Tuning a nanobody against a Clostridium botulinum spore protein

The starting design is a 123-residue nanobody that sits mainly against the strands of its target, small, acid-soluble spore protein H 1 from Clostridium botulinum. All structures and outcomes here are computed predictions, untested by experiment.

Target: MDASRASQLINSKASYVYCKGKPVIIKSVDESSKMATVQSVDNGATMIAPLNDIRESGVINNQNS

Starting design: EVQLVESGGGLVQPGGSLTLSCAASGFTVSTSFMAWYRQAPGKKRELVAYISSSGGTNYMDSVKGRFTISRDNAKNSVYLQMNSLRAEDTAVYYCAKFDIVLIDGVPKPKTYWGQGTLVTVSS

Computed backbone of the complex, before any changes:
Amino acid sequence: MDASRASQLINSKASYVYCKGKPVIIKSVDESSKMATVQSVDNGATMIAPLNDIRESGVINNQNS
Amino acid sequence: EVQLVESGGGLVQPGGSLTLSCAASGFTVSTSFMAWYRQAPGKKRELVAYISSSGGTNYMDSVKGRFTISRDNAKNSVYLQMNSLRAEDTAVYYCAKFDIVLIDGVPKPKTYWGQGTLVTVSS
């Protein structure tokens, strides 16, 4: 995922993104290192993820936050 | 204090091999997100390879199959094995560590960089 798109999706609950097949919420993006902080939907843990490991799948329109 | 010291750079012919080392202190490598970056003259620094806190690895496309990132938890060190070196691999190579810091309640990456080690691939 490129840094511009990842920044648009920070804290988004309208669509989930996935890191290595697991749903995450993007919390911040560092463009210079191409890294993000993400929060696991499954357990709430915050972790570092390279932008290249983060993918969009299944955009959910009209979902509540 | 977090410190990263790279070593193992040098002059090598095309097709040759080098092993870079990153000796870490002030934190435990085995549970850290560690990466190698490189910066060629006149170019932006680029992510070459990483090993996640859980041990998963990944590589940029141009080095995949030629480079291997690894760690030695007993020596608290990260390595980059570079095989089949090409002229385009010439760069200063940097070891990096990533932490998460809270800034106004927002988790953000904090990056620690080593000093770099020069790799020159030339006939």

Numbering is sequential along each chain, with no antibody scheme. The binder's Phe33 (CDR1), Leu47 (framework), Phe98 and Ile100 (CDR3) cover a nonpolar patch around target Met35 and Ile48. Further along CDR3, Pro107 and Pro109 flank target Thr37. Framework Tyr37 hydrogen-bonds to the backbone of target Ser33, and Tyr50 (CDR2) to target Asp53. Each round changes the running best, initially this design.

Problem 1. What is the verdict on Ile100Thr: a help, a hindrance, or neither?

Solution. A predicted hindrance. Ile100 rests against target Thr37, Thr46, Met47 and Ile48, a surface that the smaller, more polar threonine only grazes. Binder Phe33 and Phe98 also lose target Ile48, suggesting that the surrounding cluster loosens.

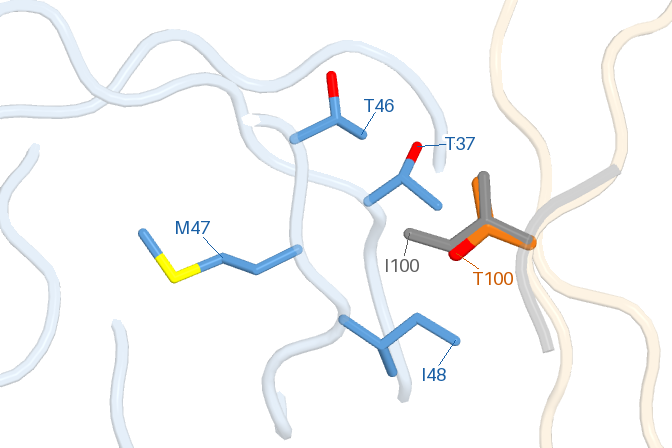
Ile100Thr is shown with the old side chain gray, the new one orange, and target Thr37, Thr46, Met47 and Ile48 blue. Here and below, any dashes link polar atoms that lie close in one sampled model; a bond that most other predictions lack is treated as absent in the text.

Problem 2. Does Ile100Ala weaken or strengthen the binder's grip?

Solution. It greatly weakens the predicted grip. No reliable bound arrangement emerges, so contacts cannot be compared. Plausibly, this design depends on packing that a lone methyl group cannot supply.

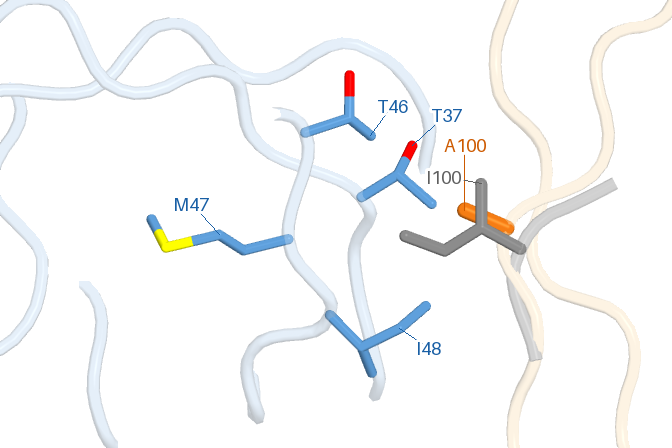
Ile100Ala is shown beside target Thr37, Thr46, Met47 and Ile48.

Problem 3. Can the Ile100Leu variant out-bind the running best?

Solution. No, it is predicted to fall short. Leucine reaches the same target residues as isoleucine, but despite gains elsewhere, binder Phe33 loses target Ile48 and binder Phe98 loses target Ser33. Shape seems to matter here as well as greasiness.

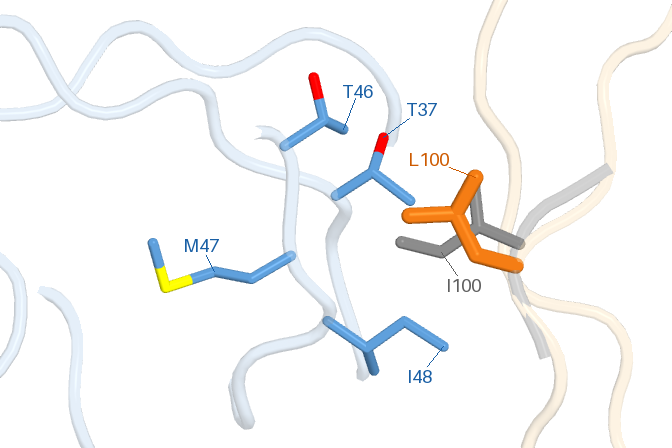
Ile100Leu appears with target Thr37, Thr46, Met47 and Ile48.

Problem 4. Would Ile100Trp likely compromise the binder's hold?

Solution. Yes, the modelled hold weakens. Tryptophan hydrogen-bonds to the backbone of target Thr46 but gives up target Met47 and Ile48, probably a poor trade. Ile100 stays.

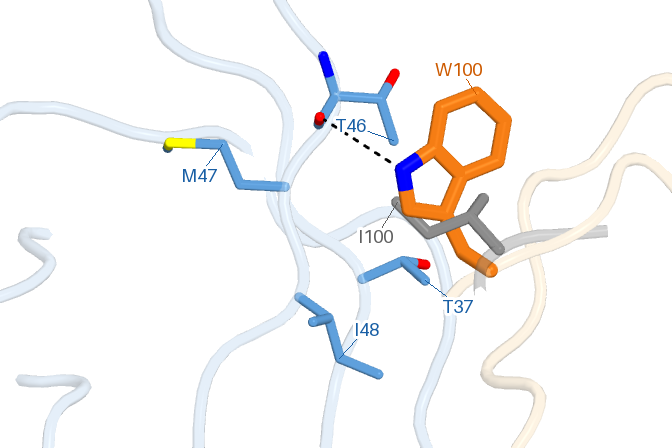
Ile100Trp is drawn with target Thr37, Thr46, Met47 and Ile48.

Problem 5. Is Pro109Ile a help, a hindrance, or neither?

Solution. A help to predicted binding, and it joins the running best. Isoleucine keeps proline's contacts with target Asp30 and Thr37 and adds target Met35 and Ala36. A branched nonpolar side chain apparently covers this strand better than proline's compact ring.

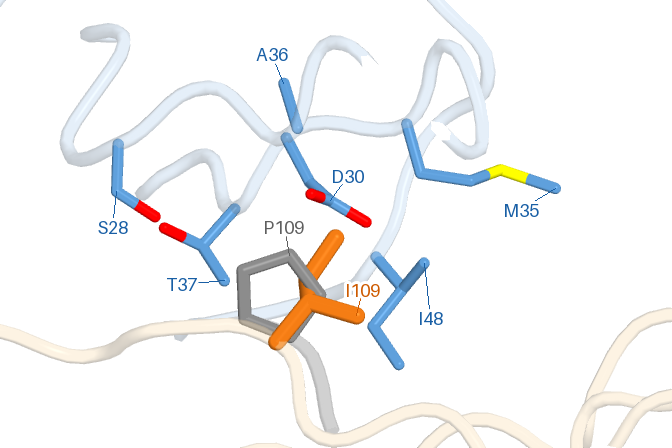
Pro109Ile appears among target residues including Asp30, Met35, Ala36 and Thr37.

Problem 6. Do Tyr50Trp and Asp99Met together weaken or strengthen the grip?

Solution. Neither; the computed grip is essentially unchanged, and the pair is dropped. Tryptophan still meets target Pro50 but lacks tyrosine's hydroxyl and loses its hydrogen bonds to target Lys20 and Asp53. CDR3 position 99 only brushes target Ile48 either way. New contacts, such as binder Ile109 against target Ile48, may offset the losses.

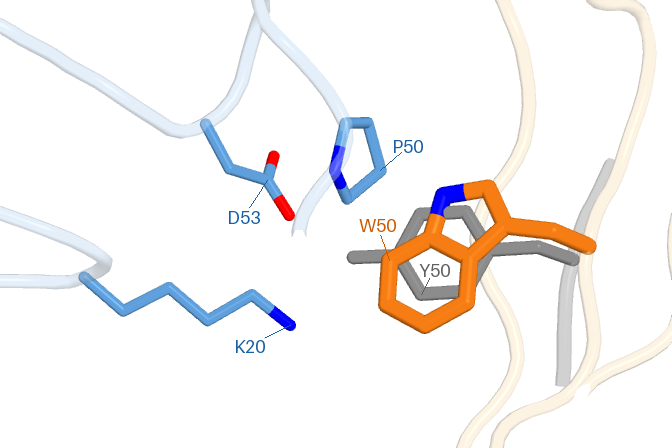
Tyr50Trp is shown with target Lys20, Pro50 and Asp53.

Problem 7. Can a variant with Lys108Tyr and Ile109Val out-bind the running best?

Solution. Yes, by a slight predicted margin, and both changes carry forward. Tyrosine lies against target Ser28, which lysine scarcely reaches. Valine keeps target Asp30, Met35 and Ala36 but releases Thr37. The ring may give CDR3 a broader resting surface, though neither change can be credited alone.

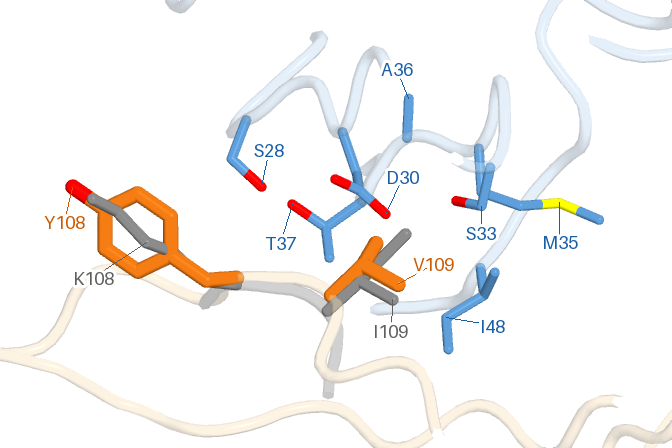
Lys108Tyr and Ile109Val appear near target Ser28, Asp30, Met35, Ala36 and Thr37.

Problem 8. Would Phe33Tyr likely compromise the hold?

Solution. Unlikely; the predicted hold stays about the same. With its added hydroxyl, the ring keeps target Ile48 but exchanges Met35 and Pro50 for Met47. Target Asp53 hydrogen-bonds to binder Asn58 instead of Tyr50. These trades seem to cancel, and Phe33 remains.

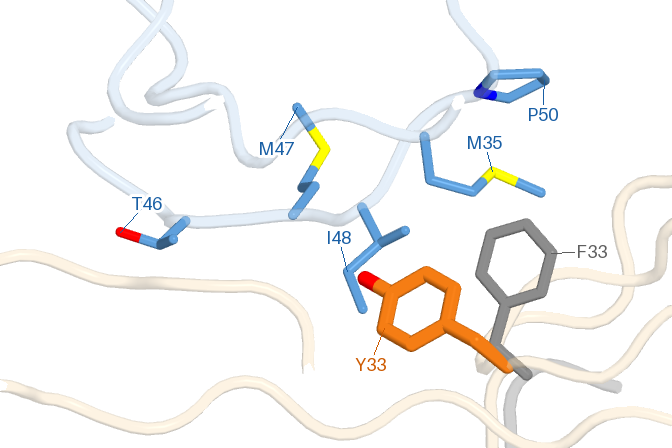
Phe33Tyr is drawn with target Met35, Met47, Ile48 and Pro50.

Problem 9. What is the verdict on Tyr108Gln: help, hindrance, or neither?

Solution. Neither, really, in the prediction, so Tyr108 stays. Glutamine only skims target Ser28 and Thr37, and binder Thr111 loses its hydrogen bond to target Asp30. The ring's contact with target Ser28 therefore looks dispensable.

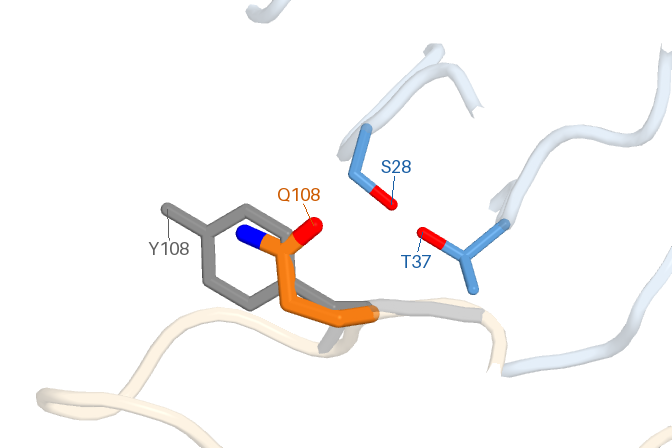
Tyr108Gln is shown beside target Ser28 and Thr37.

Problem 10. Do Asn58Glu and Pro107Gln weaken or strengthen the grip?

Solution. They weaken the modelled grip and are discarded. In CDR2, glutamate turns a faint contact with target Lys20 into a salt bridge. Gln107 keeps the backbone hydrogen bonds to target Ser28 and Thr37 and bonds to Thr46, but loses proline's packing against target Lys27 and Thr37. Exposed polar groups must shed water to pair, which may limit their benefit, but either change could be responsible.

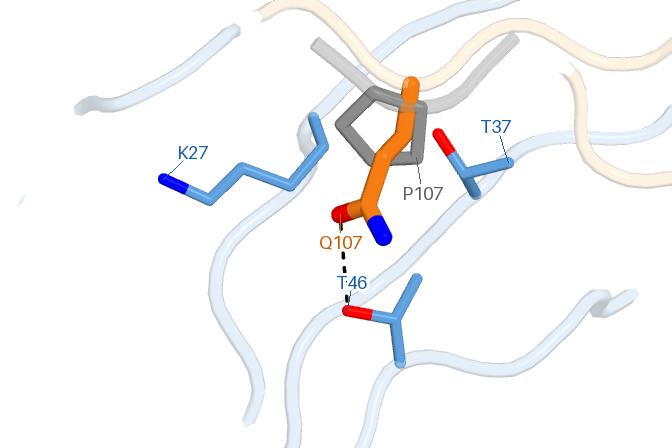
Pro107Gln appears with target Lys27, Thr37 and Thr46.

Problem 11. Can the Tyr108Arg variant out-bind the running best?

Solution. No, it is predicted to tie, and tyrosine remains. Arginine replaces the ring's contact at target Ser28 with a glancing approach to Ser28 and Thr37, suggesting a tolerant position.

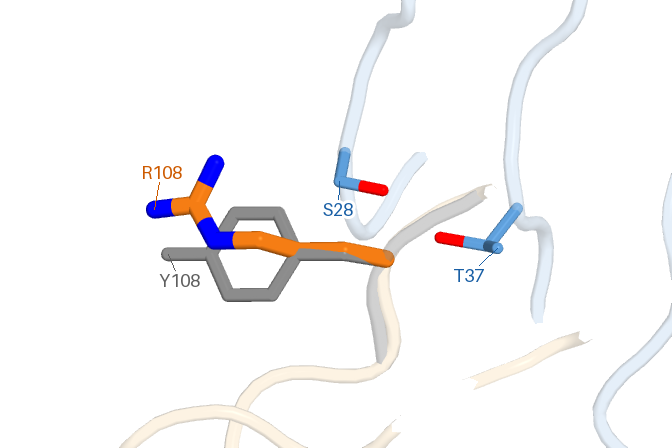
Tyr108Arg is drawn beside target Ser28 and Thr37.

Problem 12. Would Ser54Gly likely compromise the hold?

Solution. Unlikely; the hold is expected to stay much the same. Neither residue at this CDR2 position has lasting contact with the target, so removing the side chain probably costs little. Ser54 stays.

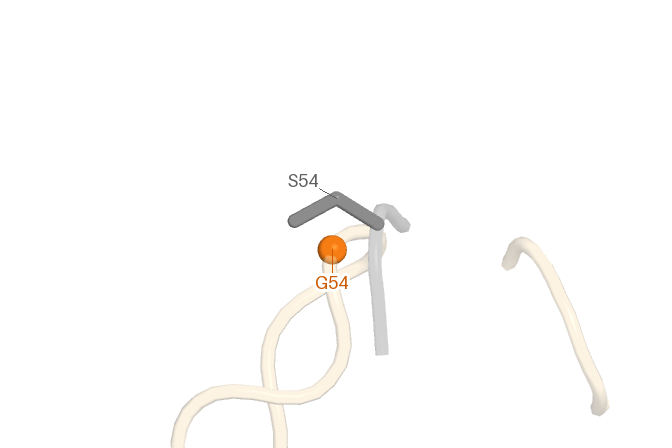
Ser54Gly is shown with no target residue close enough to draw.

Problem 13. Are Pro107Asp and Tyr108Arg together a help, a hindrance, or neither?

Solution. Neither for predicted binding, and they are set aside. Aspartate loses target Lys27 but preserves the backbone bonds to target Ser28 and Thr37 and still nestles against Thr37 and Thr46. Arginine again hardly reaches target Ser28. Retained packing at target Thr37 may distinguish aspartate from glutamine, though neither is tried alone.

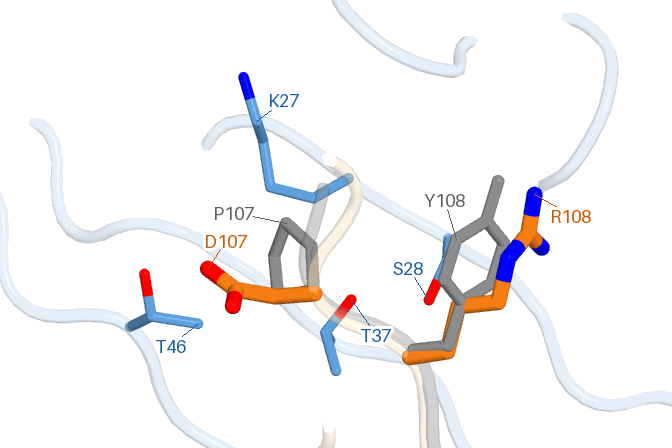
Pro107Asp and Tyr108Arg appear with target Lys27, Ser28, Thr37 and Thr46.

Problem 14. Does Thr111Ser weaken or strengthen the grip?

Solution. It slightly strengthens the predicted grip and joins the running best. This CDR3 residue sheds a methyl group and its hydrogen bond to target Asp30, while binder Phe98 regains a contact with target Ser33 lost in round 7. The contacts do not clearly explain the gain.

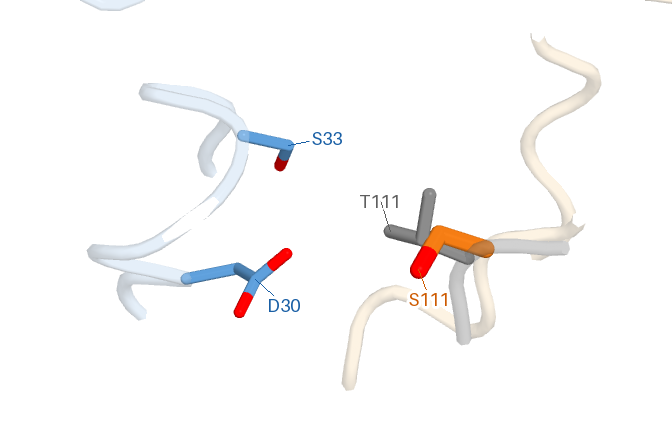
Thr111Ser is shown with target Asp30 and Ser33.

Problem 15. Can a variant with Ile100Ala and Tyr108Arg out-bind the running best?

Solution. No, the prediction is a tie, and neither is kept. Alanine gives up most of isoleucine's contact with target Thr37 and Thr46 through Ile48, arginine eases off target Ser28, and binder Val109 gains target Ile48. The contrast with round 2 suggests that the remodelled CDR3 depends less on Ile100, although a contribution from arginine cannot be excluded.

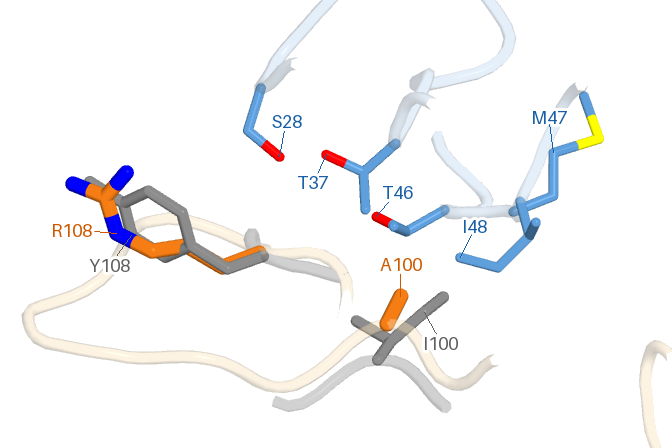
Ile100Ala and Tyr108Arg are drawn with target Ser28, Thr37, Thr46, Met47 and Ile48.

The overall best is the round 14 design, which differs from the start by Lys108Tyr, Pro109Val and Thr111Ser. It is predicted to bind far better than the starting design, with moderate confidence in the modelled interface.

Final design: EVQLVESGGGLVQPGGSLTLSCAASGFTVSTSFMAWYRQAPGKKRELVAYISSSGGTNYMDSVKGRFTISRDNAKNSVYLQMNSLRAEDTAVYYCAKFDIVLIDGVPYVKSYWGQGTLVTVSS

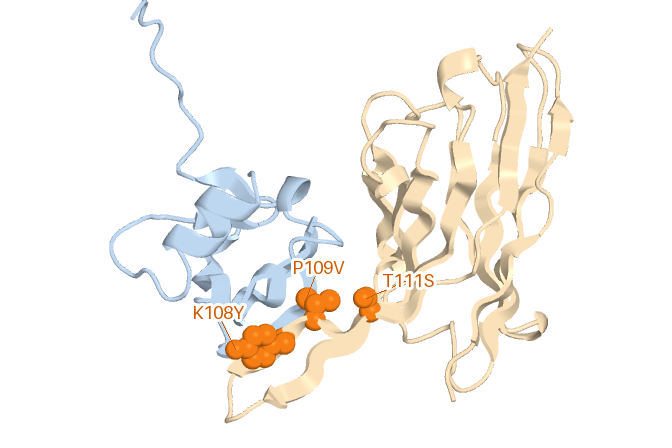
The whole final complex shows the target in pale blue, the binder in pale orange, and side chains that differ from the start as orange spheres.

The predictions favor a binder that covers target Met35, Ile48 and Pro50 with aromatic and nonpolar side chains, supplied here by Phe33, Leu47, Tyr50 and Phe98. Isoleucine is the preferred residue tried at binder position 100. The clearest gain comes from a branched nonpolar residue at position 109 that reaches target Met35 and Ala36.

Around this core, the favored design makes hydrogen bonds from Tyr37 to target Ser33, from Tyr50 and Asn58 to target Asp53, and from the backbone of position 107 to target Ser28 and Thr37. Serine has a slight edge at binder position 111, while position 108 accepts tyrosine, glutamine or arginine. The predictions discourage shrinking, enlarging or reshaping Ile100 in the original loop, and giving up close packing merely to add hydrogen bonds or a salt bridge.